Changing a nanobody against the DNA repair protein RecO

The target is RecO from Sphingomonadales, possibly a single domain of the protein: MHLRAEAILLSIRSHGEHGAVVRALTEEHGLLPGYVRGGRSRRLRPVLQPANIVLGDWRARTEEQLAALTVEPIRSRAALFAEPLPAAALEWVTALAAATLPEGQPYPRIWAALDGVIGAVEAAPSARGWALPLARYELLLLAELGYGLDADRLPQELREGGSADWPAIFAALRTTGEALERNLLAERRADLPSARARLVERLQRAVA

The starting nanobody (VHH), numbered sequentially along its chain like the target: EVQLVESGGGLVQAGGSLRLSCVASGIGSRVYVWAWYRQPPGNERDWVATIRGDGIYIADSVKGRFTVSRDNAKNTLYLQMNSLEPEDTATYYCWDVKRDIWGQGTLVTVSS

Structure prediction before any mutation:
């Protein structure tokens, strides 16, 4: 296997004495894992961060092997990690994709939605600009993975687009959060539901 | 789905030994790249050892004391821990690196 693709980084884990295992989302090839030699080096640490966009080059002799990955930076989101609420949002949306998407299967609508919600966090002057996109990203992920919610039971703001007041946004996030916990995160470590709960709590405090 | 379950943890005195097991189960449960990690109390999860194909890789901090092996017929990864020290106290996890699947962990406590 030899693939070259633009990718959104989802998770980075130290592995071996000097490297990292990286999981990244591509539009045409889905989620791809790779081992980055020297991935904890001074040069690569700022590149290997969730939500960054890189040009990746994956090489493996067989599909069963963990590919060797080399990366070139395209777009950094490092500045957002200095702000607690944007950082929590980026950490959540990337971790959710890494935990739930199967390897190698393309989900172009999830790709677009993830790119969209990260872009909204980056561009918006406040959480008002990305909180509803966050809920829509979660809903789309559920639907694409076979756990779509009945349209009659969705908040109108999720179904029709447009703006919503904060109570409606939090109702939407409660709905998607319950569905995620029930359908996708039940078999995962408890830290993922807790991370989402902390994000929603930070969001509530920010708008109070 | 593939599940990993660790076992073999417990309380042991310094200088002692333990053997940890991680069993993979479920449809398509063969694991090609297996790793052991450990999380000391209040700390981050640290790499301990990896089996990848025929290759065996062990962290410098435990080289010479820990060995890793597998039994493909039983879909089981082993970590043999000898000459245990109090700093080896941690929750030990196995990881299917490619699938990004972790076990729930097994606690090892080394008393002085």
């Amino acid at each position: 296997m030899h693939l070259r693709a633009e990718a959104i980084l989802l998770s980075i884990r130290s592995h071996g004495e000097h490297g990292a295992v990286v999981r990244a989302l591509t539009e045409e090839h889905g989620l791809l894992p790779g081992y980055v030699r020297g991935g904890r080096s001074r040069r690569l640490r700022p590149v290997l961060q969730p939500a960054n966009i890189v040009l990746g080059d994956w090489r493996a002799r067989t599909e069963e092997q963990l590919a060797a990955l080399t990366v070139e930076p395209i777009r950094s989101r490092a500045a957002l990690f200095a702000e607690p609420l944007p950082a929590a949002a980026l950490e959540w949306v990337t971790a959710l994709a890494a935990a739930t998407l199967p390897e190698g299967q393309p989900y172009p609508r999830i790709w677009a939605a993830l790119d969209g919600v990260i872009g909204a966090v980056e561009a918006a002057p406040s959480a008002r600009g990305w909180a509803l996109p966050l809920a829509r990203y979660e809903l789309l992920l559920l639907a694409e993975l076979g756990y779509g919610l009945d349209a009659d039971r969705l908040p109108q703001e999720l179904r029709e687009g447009g703006s919503a007041d904060w109570p409606a946004i939090f109702a939407a996030l409660r709905t998607t959060g319950e569905a995620l916990e029930r359908n996708l995160l039940a078999e995962r470590r408890a830290d993922l539901p807790s991370a989402r709960a902390r994000l929603v709590e930070r969001l509530q405090r920010a708008v109070a | 789905e593939v599940q990993l379950v660790e076992s073999g943890g417990g309380l042991v005195q310094a200088g002692g030994s333990l053997r940890l097991s991680c069993v993979a189960s479920g449809i398509g449960s063969r694991v090609y790249v297996w790793a052991w990690y450990r999380q000391p109390p209040g700390n981050e999860r640290d790499w301990v050892a990896t089996i990848r194909g025929d290759g065996i890789y062990i962290a410098d901090s435990v080289k010479g004391r820990f060995t890793v092996s597998r039994d493909n017929a039983k879909n089981t990864l082993y970590l043999q821990m000898n000459s245990l020290e109090p700093e080896d106290t941690a929750t030990y996890y196995c990881w299917d690196v490619k699938r990004d699947i972790w076990g729930q962990g097994t606690l090892v406590t080394v008393s002085s």

All structures and shifts in binding described here are computed predictions, and none has been measured.

1. The starting design serves as the baseline, the best design so far. The first change is D100I in CDR3, where the aspartate lies against target R23 and forms a salt bridge with it. The predicted binding call for D100I is a large loss. No reliable bound structure emerges, so the cause is uncertain. Isoleucine cannot pair with the arginine, and its β-branched shape may fit this part of the loop poorly. D100 stays.

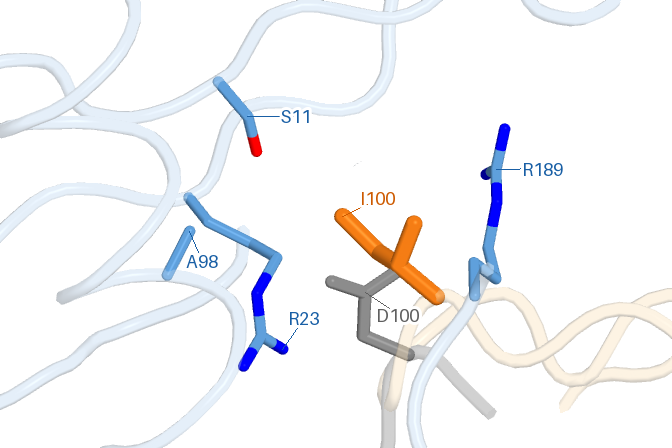
D100I near target R23 and A98, with the old side chain in gray, the new one in orange and target residues in blue. Throughout, dashed lines are the polar contacts of just the one model drawn; the description keeps to bonds found in a majority of the models.

2. K98I replaces a well-connected CDR3 lysine. It forms a salt bridge with target E103, hydrogen-bonds to the backbone of target E63 and rests against target P33, E64 and Q65, while its own backbone bonds to target R23. The change is predicted to impair binding severely, and the variant cannot be placed on the target with confidence. A short hydrocarbon probably cannot stand in for a long, positively charged side chain in this acidic patch. The lysine is retained.

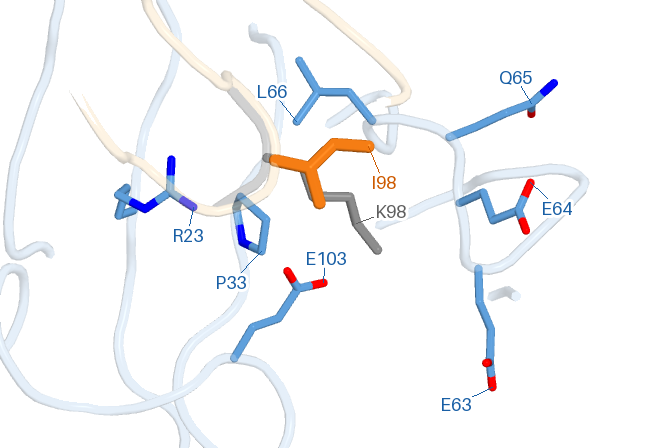
K98I laid onto the earlier design's pose, among target R23, E63, E64, Q65 and E103.

3. V33W/K98Y introduces two aromatic rings, one in place of the same lysine and one in CDR1, where V33 only grazes target L66. Swapping in the pair is expected to leave the nanobody a much weaker binder. Again there is no dependable model of the complex. Losing the lysine's charge could be enough, judging by variant 2, but the bulky tryptophan may also contribute. Neither change is kept.

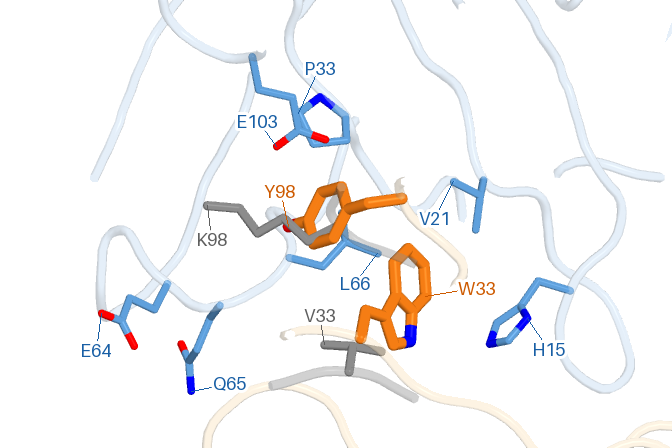
V33W/K98Y with target E64, Q65, L66 and E103.

4. R99Q removes a positive charge from CDR3, at a residue that just brushes target R23. The computed call is essentially no change in binding. Glutamine makes the same marginal contact, which suggests that the interface does not rely on this arginine. The baseline keeps R99.

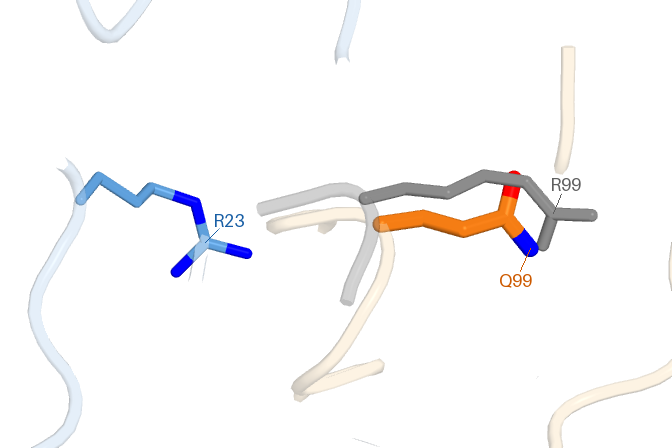
R99Q beside target R23.

5. R99D reverses the charge at that same lightly engaged position. This change is predicted to impair binding greatly, and it yields no trustworthy bound arrangement. The arginine's sparse contacts do not explain the loss. Since neutral glutamine is tolerated, aspartate may be repelled by target E103, the partner of neighbouring binder K98, or may alter the loop's shape. It is discarded.

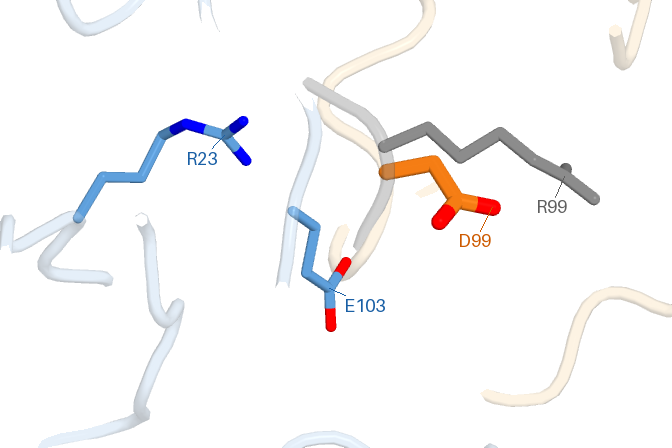
R99D with target R23 and E103.

6. V97Y enlarges a CDR3 residue whose side chain sits on target V21 and whose backbone hydrogen-bonds to target R23. Swapping in tyrosine is expected to give a far weaker binder. The position of the bound variant is left unresolved. With the backbone held close to the target's strand, there is probably too little room for an aromatic ring. V97 remains.

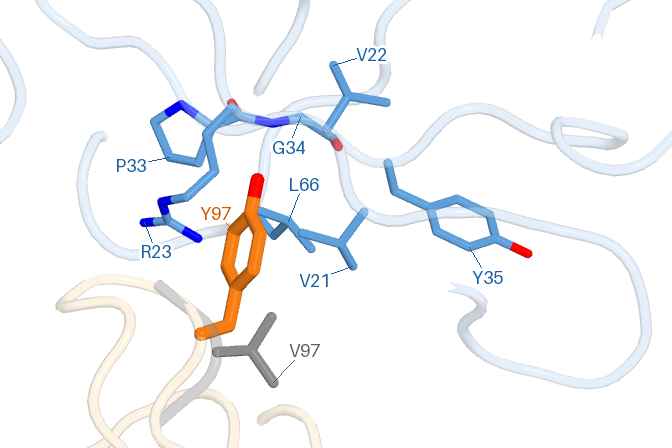
V97Y laid onto the earlier design's pose, near target V21, R23, P33 and L66.

7. Y32L changes a CDR1 tyrosine that leans on target E64. The predicted call is about the same binding as the baseline. Leucine also leans on E64, so the contact apparently needs neither the ring nor its hydroxyl. Binder R52 picks up a hydrogen bond to the backbone of target L66, without a net benefit. The change is not adopted.

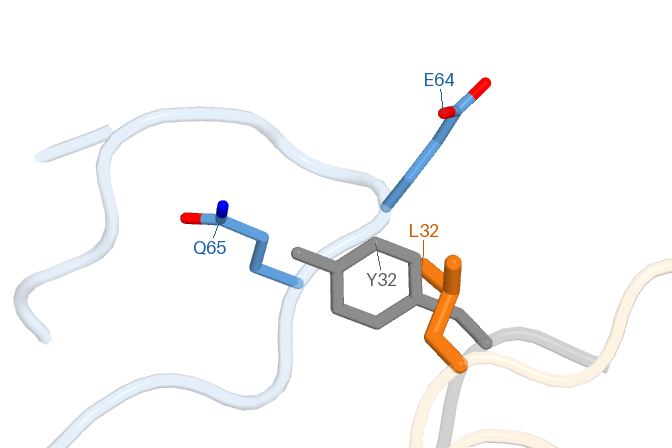
Y32L next to target E64 and Q65.

8. D100P puts proline in place of the aspartate paired with target R23. It is predicted to impair binding heavily, and no credible docked structure results. Proline has no backbone NH and restricts the chain's geometry, so it may distort the CDR3 segment that carries binder V97 and K98. The baseline is still the starting design.

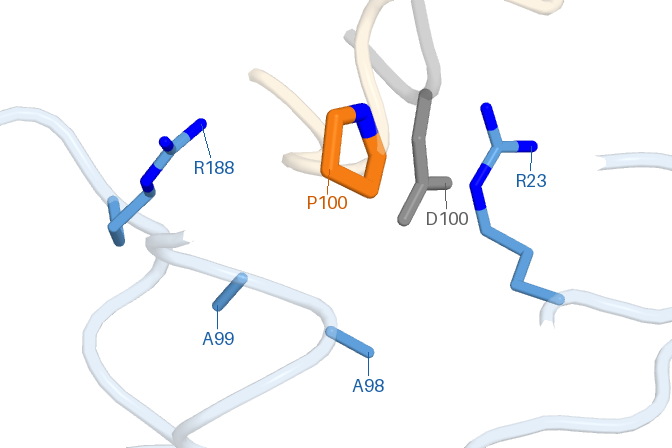
D100P laid onto the earlier design's pose, near target R23, A98 and A99.

9. I58T/V97I changes CDR2 residue I58, which hardly reaches target E17, together with the valine on target V21. Swapping in both is expected to make a stronger binder. T58 remains peripheral. I97 keeps the V21 contact and the backbone bond to target R23 and also reaches target L66, while binder K98 loses touch with target P33. One extra carbon plausibly fills a hydrophobic space that cannot take tyrosine, although neither change is tested alone. The double variant becomes the baseline.

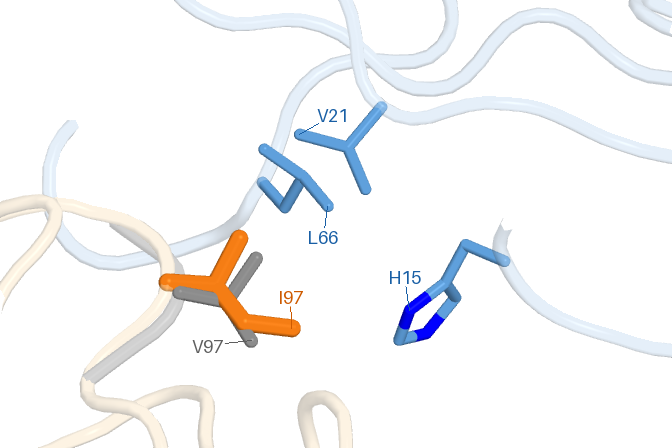
The V97I change with target H15, V21 and L66.

10. R52N shortens a CDR2 arginine that only skims target Y35, Q65 and L66. The predicted binding call is a gain. Asparagine hydrogen-bonds to the backbone of target L66, and binder Y37 shifts its packing from target R13 to H15. Arginine made a bond to that backbone in variant 7 without a gain, so the advantage may lie in making it with a short, less flexible side chain. R52N joins the baseline.

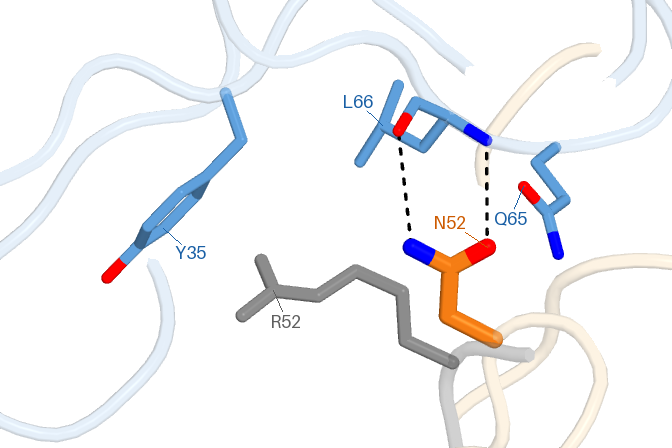
R52N beside target Y35, Q65 and L66.

11. V33T/T50S alters V33, which now lies against target Q65 and L66, and CDR2 residue T50, which both packs against target H15 and hydrogen-bonds to it. In the prediction, the pair does not appreciably move binding. T33 keeps the L66 contact and bonds to the backbone of target E64, but S50 nearly lets go of H15, and binder K98 loses a bond to the backbone of target Q65. These effects may cancel, or each may be small. Neither change is carried forward.

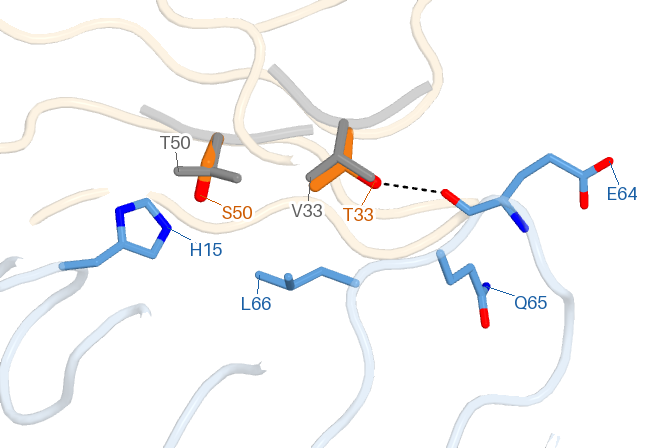
V33T/T50S with target H15, E64, Q65 and L66.

12. N52M replaces the asparagine bonded to the backbone of target L66. Swapping in methionine is expected to leave the nanobody a weaker binder. The new side chain rests against L66 without a hydrogen bond, and binder Y37 regains contact with target R13. Nonpolar packing seems a poor substitute for a compact polar group facing the target's backbone. N52 stays.

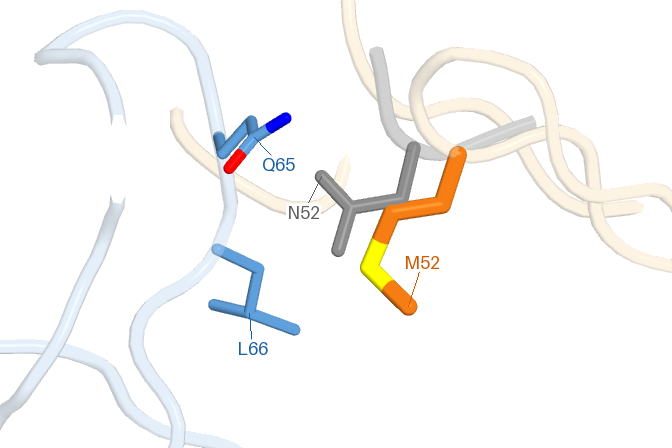
N52M near target Q65 and L66.

13. D100W returns to the CDR3 aspartate, which in the current baseline lies against target R23 but makes its salt bridge with target R13. The computed call is no real change in binding. Tryptophan spreads across target S11, R13, V21 and R23. However, the salt bridge is gone, as are the hydrogen bonds from binder I97 to target R23 and from binder K98 to target Q65. The broader contact may simply offset these losses, so a negative charge appears dispensable here. The change is not kept.

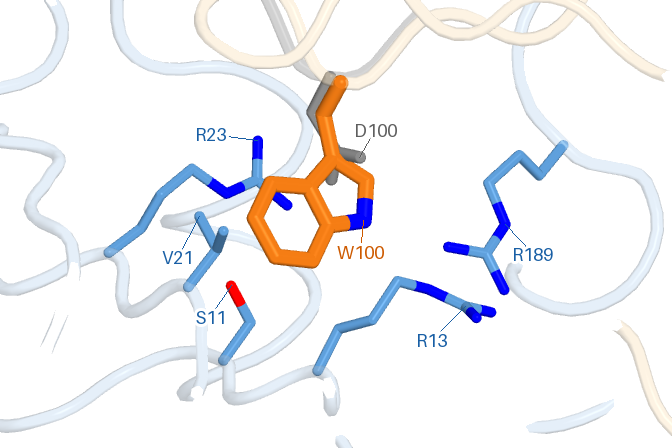
D100W with target S11, R13, V21 and R23.

14. D100N removes the charge that pairs with target R13 while preserving the side chain's size and shape. It is predicted to improve binding. Asparagine still lies against target R23 and now hydrogen-bonds to the backbone of target A98. In the framework, binder Y37 regains target R13 and binder W47 adds contact with target H15. A likely reason is that the amide can donate a hydrogen bond to a backbone carbonyl, which a charged aspartate cannot do. This variant becomes the baseline.

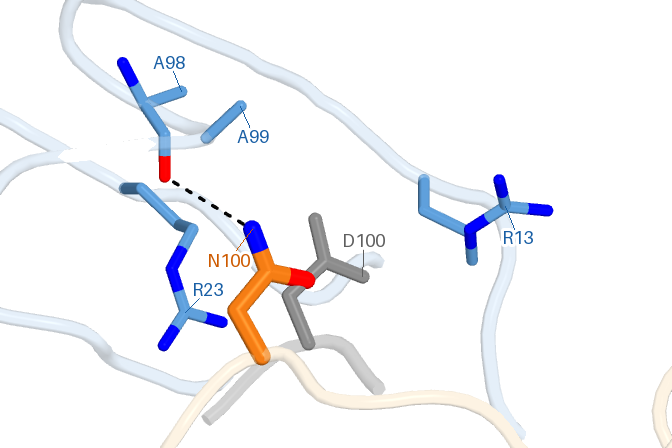
D100N among target R13, R23, A98 and A99.

15. N100E puts a longer, acidic side chain in place of the asparagine that touches target R23 and bonds to target A98. Swapping in glutamate is expected to give a weaker binder. It forms a salt bridge with R23 but gives up the A98 bond. Binder K98 gains contacts with target E64 and Q65, binder W95 moves from target V21 to H15, and binder Y37 and T50 lose packing against target R13 and H15, respectively. The salt bridge apparently does not repay the lost bond and the rearrangement. N100 is retained.

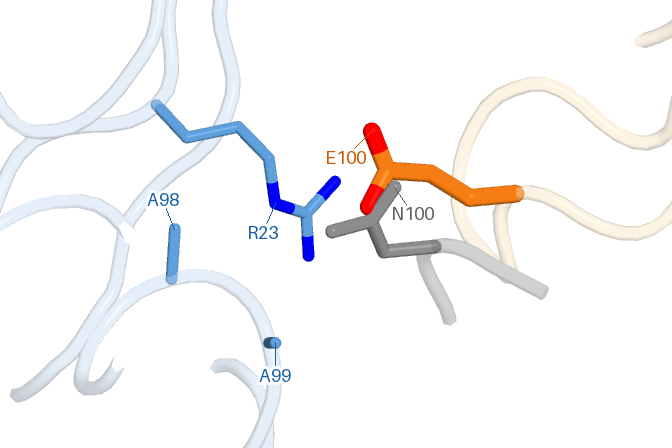
N100E with target R23, A98 and A99.

16. A35S adds a hydroxyl to a CDR1 alanine that makes only glancing contact with target H15. The predicted call is no appreciable change in binding. Serine touches H15 just as lightly, and its hydroxyl seems to find no partner on the target. The baseline keeps A35.

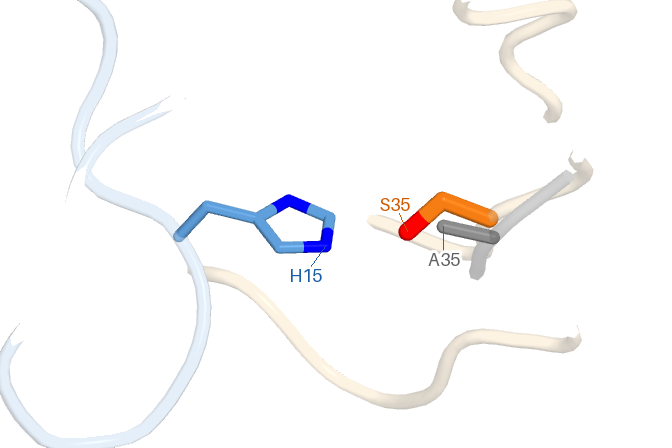
A35S beside target H15.

The best design overall is variant 14, which carries R52N/I58T/V97I/D100N. It has a confidently modelled interface and is predicted to bind far better than the starting nanobody.

Its sequence is: EVQLVESGGGLVQAGGSLRLSCVASGIGSRVYVWAWYRQPPGNERDWVATINGDGIYTADSVKGRFTVSRDNAKNTLYLQMNSLEPEDTATYYCWDIKRNIWGQGTLVTVSS

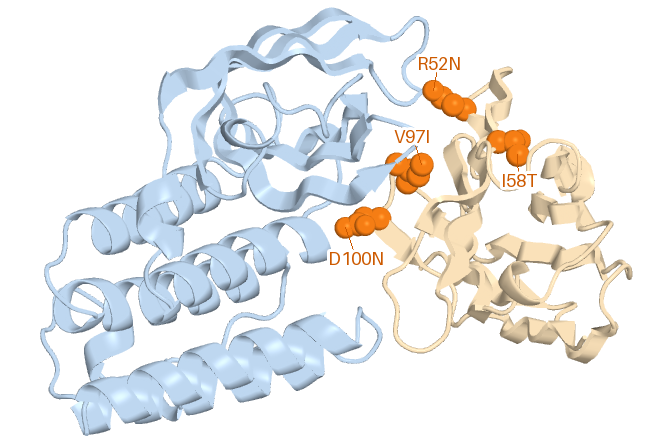
The whole final complex, with the target in pale blue, the binder in pale orange and the side chains that differ from the start as orange spheres.

Against this surface of RecO, the predictions favor a CDR3 that lies closely along target V21 and R23. Binder position 97 suits a medium-sized aliphatic side chain, with isoleucine reaching both target V21 and L66. Position 98 favors lysine, which pairs with target E103 and bonds to the backbone of the E63–Q65 loop. Asparagine is the best residue tried at binder positions 52 and 100, where it bonds to the backbone of target L66 and A98, respectively.

Around target R13–E17, the modelled interface is carried by binder Y37, W47, W95 and W102, together with T50 and the backbone of D60. The aromatic residues among these are never varied, so their importance is inferred from contacts alone. There is some latitude elsewhere in the binder, with leucine at 32, serine at 35 and glutamine at 99 each predicted to be about neutral.

The predictions argue against tyrosine at binder position 97, loss of the lysine at 98, aspartate at 99, methionine at 52, and isoleucine, proline or glutamate at 100. Although the target presents arginines near position 100, the models prefer a short, neutral hydrogen-bond donor there to either acidic residue.